Design review: a nanobody against a peptidyl-prolyl cis-trans isomerase

This site on a peptidyl-prolyl cis-trans isomerase mixes oily side chains with lysines, an arginine and several acids. A binder has to cover the nonpolar surface without stranding a charge or an unpaired polar group in the process. All structures and binding effects here are computed, not measured, and may be mistaken.

The target sequence, possibly a single domain of the protein: MIVKKGSLVKLHFTGKLENGEVFGSSIDSEPIECRIGEDKLIKGIEEELIGMKEAEKKEIVVYANKGYGKRDKSLVKKTSKDILGSRNIEIGQAIKLKSETGRVINAEVLAIESDTVTLDLNHPLAGKTLKFDIEIVEIR

The starting nanobody: EVQLVESGGGLVQAGGSLRLSCVASGIDSFGYEVAWYRQPPGNERDWVATIDNFMTDYADSVKGRFTVSRDNAKNTLYLQMNSLEPEDTATYYCWDDKHDIWGQGTLVTVSS

Folding the sequences together gives this model.
């Protein structure tokens, strides 16, 4: 049995940046499960799963346009340091902000000036080339 | 119309475990990013955990004790809560990025 559009697939993954840094893995938890062709996985993975067999392992390279997308320059914002309160911050630091609706917003500090800070609100993996080690656990 | 329905809350003694579920009802589905939040009695809603396809992230206060997961085929988001503490007492909500909607919540009470 091979993976096709409409297959219900259980898989394990390890996701890495080009430099080898792991950003996520299912190895110590349950396999992820999804139906292929329902846009539940990033495009570059879903396409490469087609034709794989149970127990098959594959390294998949995903470029940004088929991963988390290109970086959006409009998500780079210069704003008042007041939103940080009394926090000490460094350039390159990942920080968490709270929206007015209570939702968490992830940001990276790009620049620090007297009264302002420049924040990158893009998804951390936007613009990145990703490497995935994939193992098909089950196909139905 | 999409609605999110949380379940699995209840009364549990400190040190215990609970598994919460959030099901998207209707014909739509969760987006790429889904999350758990909680609102302790008399306090603001706080972020607990987020999962997308391949990444998870946790609030420091729950890291190592809580595990978020999702079953895309069932449109269900899970939160496994282990080693519960009285400070974990809250109404737990799921949130879906695609629709920017919240569930009605499920109450978790952790007694000492």
């Amino acid at each position: 049995m091979i993976v096709k559009k409409g297959s219900l697939v259980k898989l394990h993954f390890t996701g890495k940046l080009e430099n080898g840094e792991v950003f996520g893995s299912s190895i110590d938890s349950e396999p992820i499960e999804c139906r292929i062709g329902e846009d539940k996985l990033i495009k570059g993975i879903e396409e490469e799963l087609i034709g794989m067999k149970e127990a098959e392992k594959k390294e998949i390279v995903v470029y940004a346009n088929k991963g988390y997308g290109k970086r959006d320059k409009s998500l780079v914002k210069k704003t008042s340091k007041d939103i940080l309160g009394s926090r000490n911050i460094e350039i390159g630091q990942a920080i968490k902000l709270k929206s007015e609706t209570g939702r968490v917003i992830n940001a990276e500090v790009l620049a620090i000036e007297s009264d302002t800070v420049t924040l990158d609100l893009n998804h951390p993996l936007a613009g990145k080339t990703l490497k995935f080690d994939i193992e098909i656990v089950e196909i139905r | 119309e999409v609605q999110l329905v949380e379940s699995g809350g209840g009364l549990v003694q400190a040190g215990g475990s609970l598994r919460l579920s959030c099901v998207a009802s209707g014909i739509d589905s969760f987006g790429y990013e889904v999350a758990w939040y909680r609102q302790p009695p008399g306090n603001e809603r706080d972020w607990v955990a987020t999962i997308d396809n391949f990444m998870t992230d946790y609030a420091d206060s729950v890291k190592g004790r809580f595990t978020v997961s999702r079953d895309n085929a069932k449109n269900t988001l899970y939160l496994q809560m282990n080693s519960l503490e009285p400070e974990d007492t809250a109404t737990y909500y799921c949130w879906d990025d695609k629709h920017d909607i919240w569930g009605q919540g499920t109450l978790v009470t952790v007694s000492s």

Numbering runs sequentially along each chain, not by an antibody scheme. Every mutation is in the binder, and each round modifies the running best, initially the starting nanobody.

Round 1 makes Y32W in CDR1 and F54E in CDR2. Y32 grazes target D39, K40 and L41, while F54 sits among target F13, I32, L41, I42, I45 and F132. With these mutations, the binder is predicted to hold the target far less firmly. No reliable pose emerges. Putting a carboxylate into a hydrophobic pocket is the likely cost, though the tryptophan may contribute.

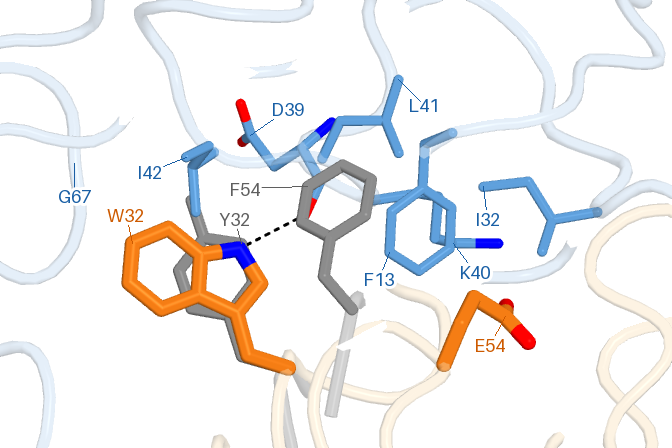
F54E and Y32W near target F13, I32, K40, L41 and I42, with old side chains gray, new ones orange and target residues blue. The close-ups each come from a single predicted structure, whose polar contacts are dashed; the discussion ignores those that don't recur across predictions.

Round 2 tries Y32A and V34A in CDR1. Y32 has only its light touch on target D39 to L41, and V34 has no steady target contact. The pair is predicted to be roughly binding-neutral and is not kept. Neither alanine holds a contact, suggesting that the larger side chains add little here.

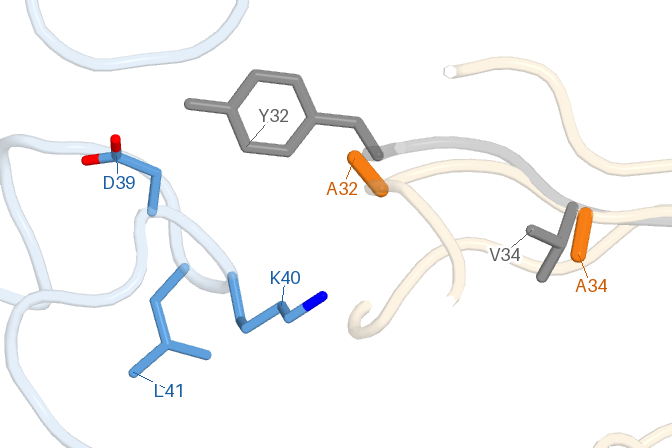
Y32A and V34A with target D39, K40 and L41.

Round 3 combines S29Y in CDR1 with D57P in CDR2. S29 hydrogen-bonds to target K40, and D57 forms a salt bridge with target K96. Once these are introduced, the modelled interaction weakens. The variant has no dependable pose. Each lysine loses its original polar partner and proline constrains the backbone, so several causes are plausible.

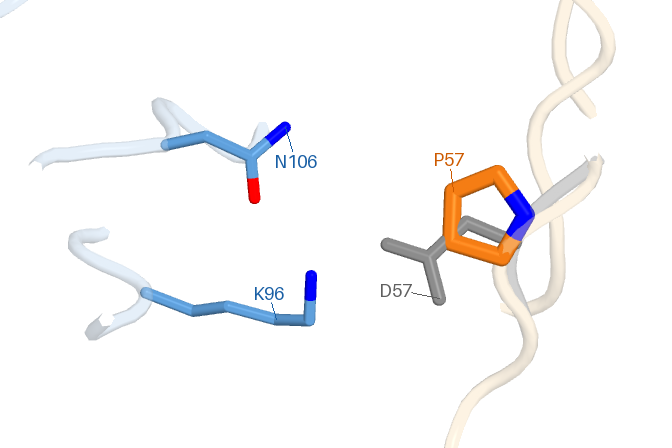
D57P, laid onto the earlier design's pose, with target K96 and N106.

Round 4 makes F30W in CDR1 and D57E. F30 brushes target K40, and D57 pairs with target K96. Carrying both, the binder is expected to bind worse than the running best, and it cannot be placed with confidence. Glutamate keeps the charge, so either the salt bridge is sensitive to reach or the tryptophan is too bulky, or perhaps both.

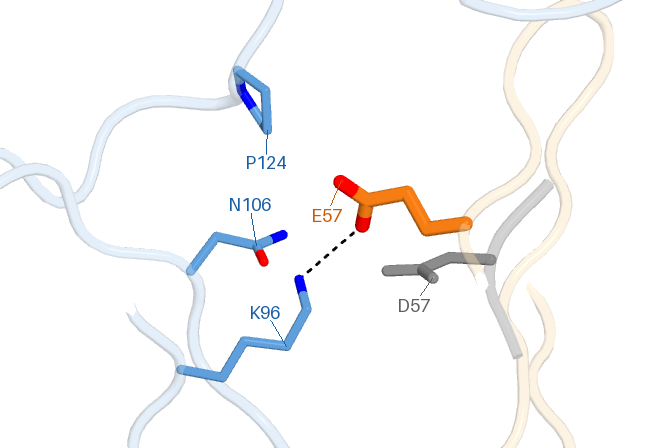
D57E with target K96, N106 and P124.

Round 5 pairs Y32A with N53T in CDR2. Y32 skims target D39 to L41; N53 hydrogen-bonds to the backbone of target K40 and rests on L41. As far as predicted binding goes, the pair is beneficial, and this becomes the running best. T53 keeps the hydrogen bond and now packs on K40, while A32 just reaches D39 and K40. Binder N72 leaves target C34, and binder R70 comes near the like-charged K40. Since Y32A was part of a neutral pair earlier, threonine's combination of hydroxyl and methyl is the likelier help, though it is not tested alone.

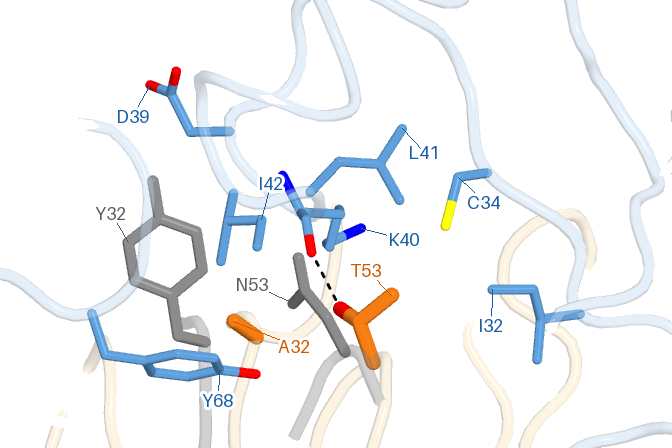
N53T and Y32A with target D39, K40, L41 and I42.

Round 6 makes S29Y and G31E in CDR1. S29 hydrogen-bonds to target K40, which G31 only grazes. As a result of these mutations, predicted affinity is lost. Y29 lies against K40 without the hydrogen bond, and E31 finds no steady partner. Binder F30 and T53 also lose their hydrogen bonds to K40. Binder R70 moves off that lysine, and binder D52 and M55 gain contacts with target H123 and P124 respectively, but these apparently do not repay the broken network.

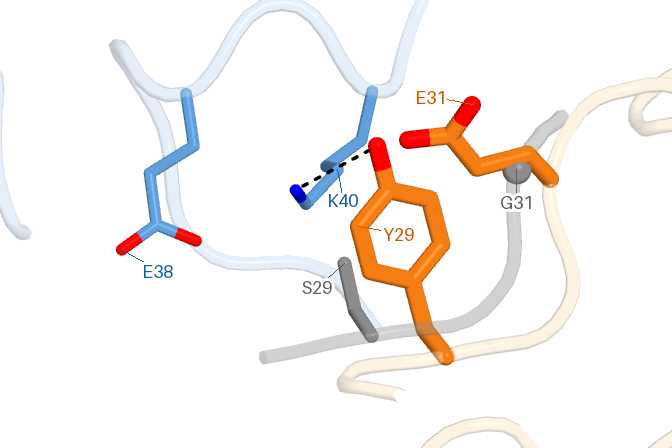
S29Y and G31E with target E38 and K40.

Round 7 tries F30Y and T53I. The F30 backbone hydrogen-bonds to target K40, while T53 packs on that lysine and bonds to its backbone. With these changes, the binder is computed to hold the target less firmly. Y30 makes only glancing contact, and I53, lacking a hydroxyl, packs on target L41 instead. Binder D52 gains contacts with target Y68 and H123, and binder R70 again leaves K40. As in round 6, losing hydrogen bonds to K40 probably outweighs the gains.

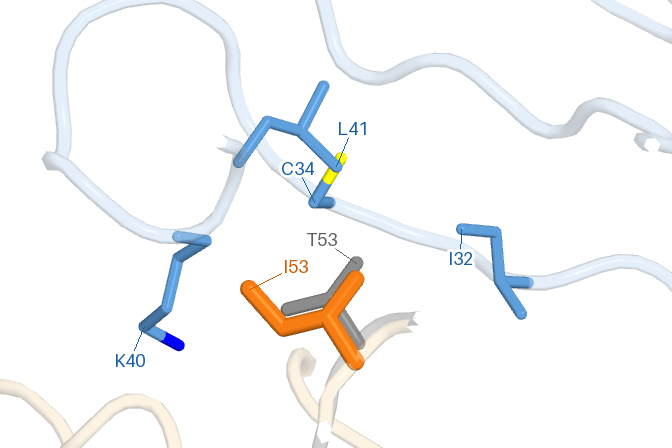
T53I with target I32, C34, K40 and L41.

Round 8 makes D52E and M55R in CDR2 and D97N in CDR3. D52 hydrogen-bonds to target Y68, M55 lies on target F23 and L125, and D97 has no steady contact. The set is a predicted gain for binding and is carried forward. E52 hydrogen-bonds to target H123 and packs against it, R55 keeps L125 but not F23, and N97 remains unengaged. Glutamate's extra reach may suit the histidine, and arginine's long stem can stand in for some of methionine's packing, but the credit cannot be divided.

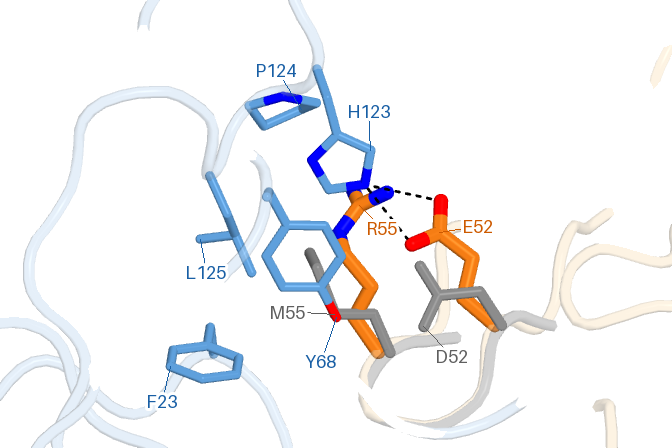
M55R and D52E with target F23, Y68, H123, P124 and L125.

Round 9 combines E52V with W95G in CDR3. E52 bonds to and lies against target H123, and W95 packs on target R103. Once these are introduced, the predicted interaction weakens sharply, leaving no credible pose. Valine cannot supply the side-chain hydrogen bond and glycine offers arginine no ring to rest on, so two separate supports probably go at once.

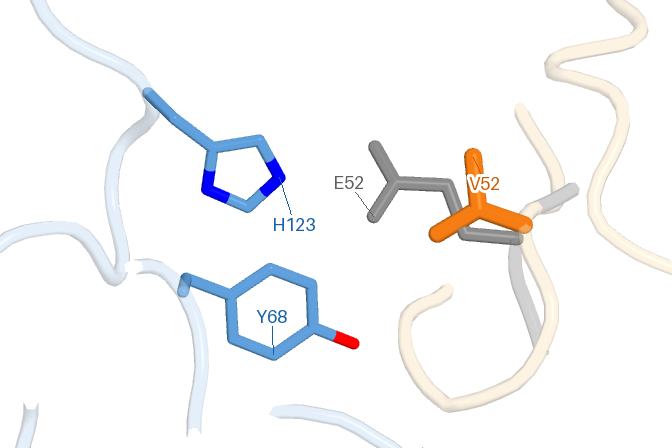
E52V with target Y68 and H123.

Round 10 makes F54V, D57T and, in CDR3, D100N. F54 fills the hydrophobic pocket, D57 pairs with target K96, and D100 now forms a salt bridge with target R103. Carrying all three, the binder is predicted to bind far worse than the running best. Its placement is unresolved. Valine is probably too short for the pocket, but the removal of both acids could matter as much.

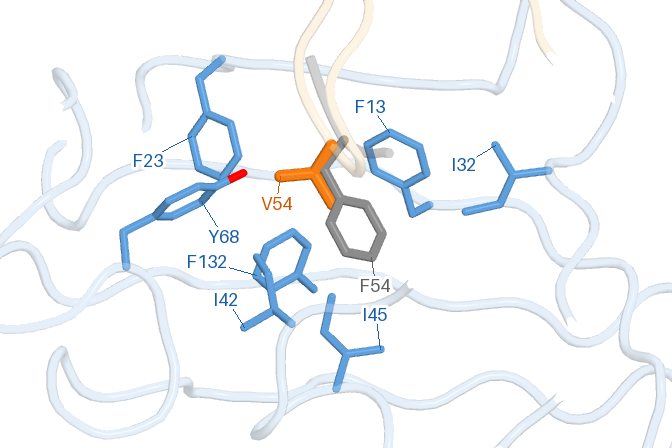
F54V with target F13, I32, I42, I45 and F132.

Round 11 tries A32P, T53R and R55N. A32 lightly touches target K40, T53 packs on it and bonds to its backbone, and R55 rests on target L125. As far as modelled binding goes, the set is strongly detrimental, and no pose is trustworthy. Arginine at 53 would bring bulk and positive charge beside a lysine, asparagine offers leucine little nonpolar surface, and proline may distort CDR1.

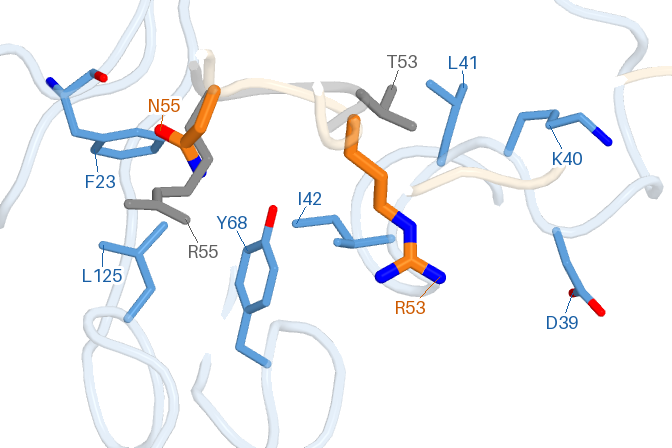
T53R and R55N with target K40, L41, Y68 and L125.

Round 12 makes F30I and F54Y. F30 bonds to target K40 through its backbone, and F54 occupies the pocket. As a result of the pair, predicted affinity is neither clearly gained nor lost, so the running best stands. I30 preserves the backbone bond, which needs no particular side chain. Y54 retains target F13, L41, I42 and F132, gives up I32 and I45, and hydrogen-bonds to the I42 backbone; binder N72 now touches K40. The pocket seems to accept a hydroxyl when it comes on an aromatic ring and finds a partner.

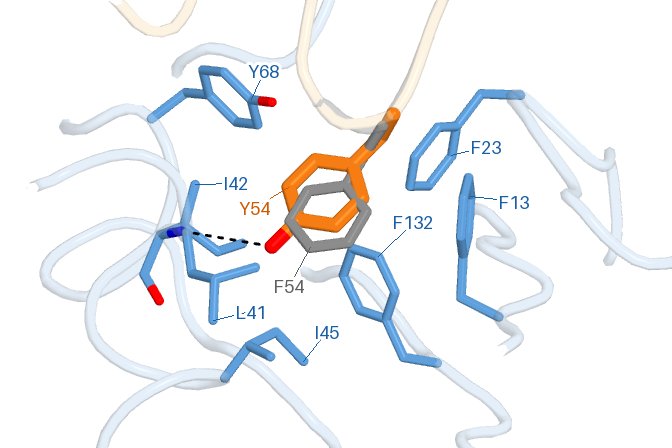
F54Y with target F13, L41, I42, I45 and F132.

Round 13 pairs A32P with R55M. A32 just reaches target K40, and R55 packs on target L125. With these mutations, the binder is expected to hold the target less firmly. P32 has no steady contact, while M55 still packs on L125. Such small contact changes do not explain the result; proline may strain the loop, or arginine may contribute more than packing.

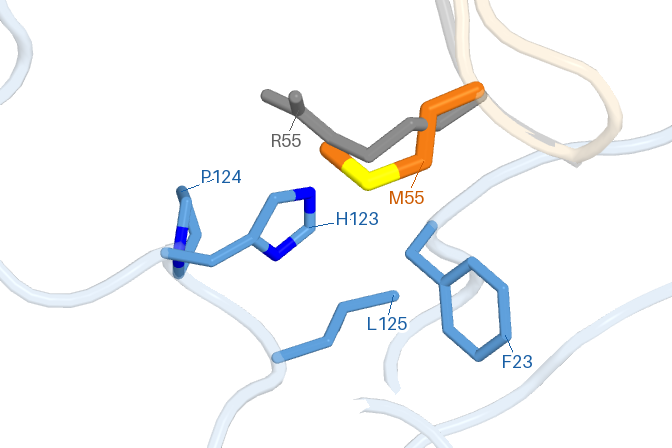
R55M with target F23, H123, P124 and L125.

Round 14 makes F54N and D57Q, replacing the pocket's phenylalanine and the acid that pairs with target K96. The combination is a large predicted loss for binding, with no convincing pose. Asparagine is small and polar where the target is oily, and glutamine cannot form a salt bridge. Both probably hurt.

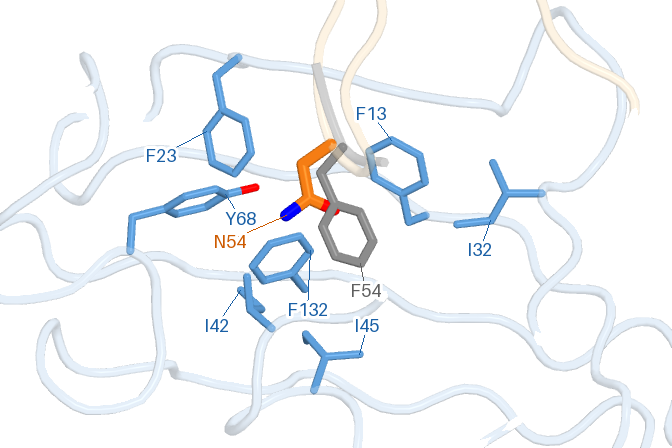
F54N, laid onto the earlier design's pose, with target F13, I32, I42, I45 and F132.

Round 15 tries G31S and V34A in CDR1, where neither old residue has a steady target contact in the running best. Once they are introduced, the computed interaction strengthens, and both are kept. S31 brushes target K40, A34 still has no lasting contact, and binder R70 no longer sits near K40. Less repulsion or a less flexible loop could help, but the contacts explain little: R70 also moved away in rounds 6 and 7, which fared worse.

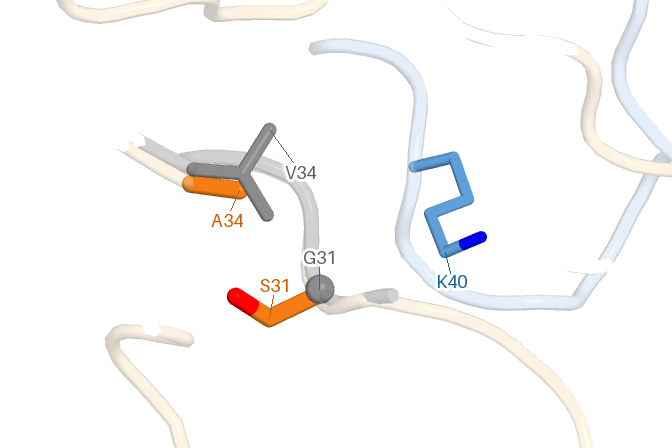
G31S and V34A with target K40.

Round 16 makes A32Y and W95Y. A32 now packs on target K40, and W95 on target R103. Carrying these, the binder is predicted to bind worse than the running best. Both tyrosines keep the packing, Y95 adds a hydrogen bond to R103, and binder R55 reaches target P124. Binder D71 also leaves the like-charged target E33, but T53 loses its packing on K40. Tyrosine at 32 may displace T53, or the smaller ring at 95 may cover arginine less well.

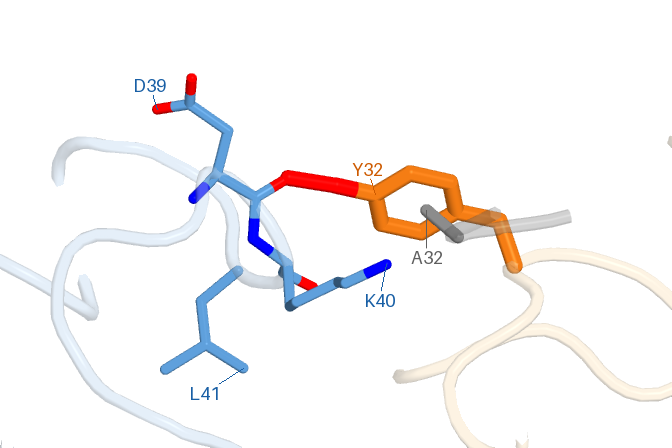
A32Y with target D39, K40 and L41.

Round 17 combines E52Y, F54V and R55M in CDR2. E52 bonds to target H123, F54 fills the pocket, and R55 lies on target L125. As far as predicted binding goes, the set is severely detrimental, and no firm pose is found. An underfilled pocket would agree with round 10, though the other two mutations may share the blame.

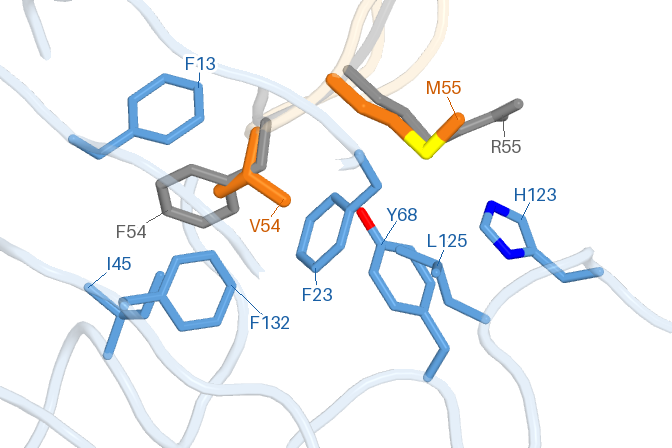
F54V and R55M with target F13, F23, I45, H123, L125 and F132.

The best design overall comes from round 15 and carries G31S, Y32A, V34A, D52E, N53T, M55R and D97N. It is predicted to bind far better than the start, with moderate confidence in the modelled interface.

Its sequence: EVQLVESGGGLVQAGGSLRLSCVASGIDSFSAEAAWYRQPPGNERDWVATIETFRTDYADSVKGRFTVSRDNAKNTLYLQMNSLEPEDTATYYCWDNKHDIWGQGTLVTVSS

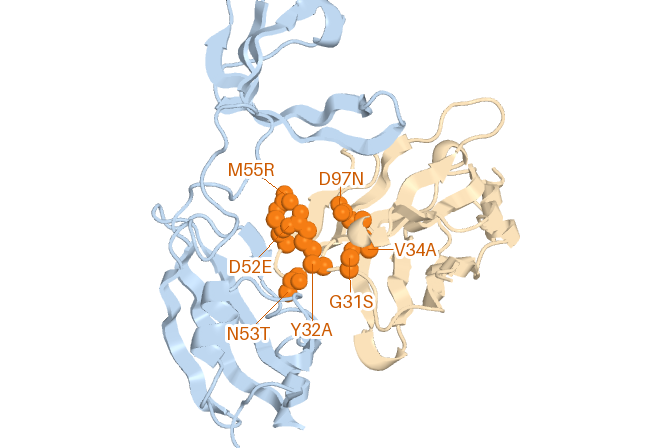
The whole final complex, with the target pale blue, the binder pale orange and side chains that differ from the start as orange spheres.

The predictions favor an aromatic residue at binder position 54, in the pocket formed by target F13, I32, L41, I42, I45 and F132. Phenylalanine serves and tyrosine appears tolerated, whereas every variant with a small or charged residue there fares far worse. Around target K40, they favor hydrogen bonds from S29, the backbone of residue 30 and T53, with small side chains at 31 and 32. On the other side of position 54, the preferred combination is glutamate at 52 for target H123 and arginine at 55 against target L125.

The target's basic strand residues are met by acids and aromatic rings: binder D57 for K96, framework E44 and D46 for K98, and Y37, W95, D100 and W102 for R103. Framework W47 covers target K96 and V104. The framework contacts are never varied, and every round changes several residues, so these preferences are inferences. Within that limit, the predictions argue against replacing D57, even with glutamate, and against proline at 32, bulky residues at 29 or 53, and removing the tryptophan at 95.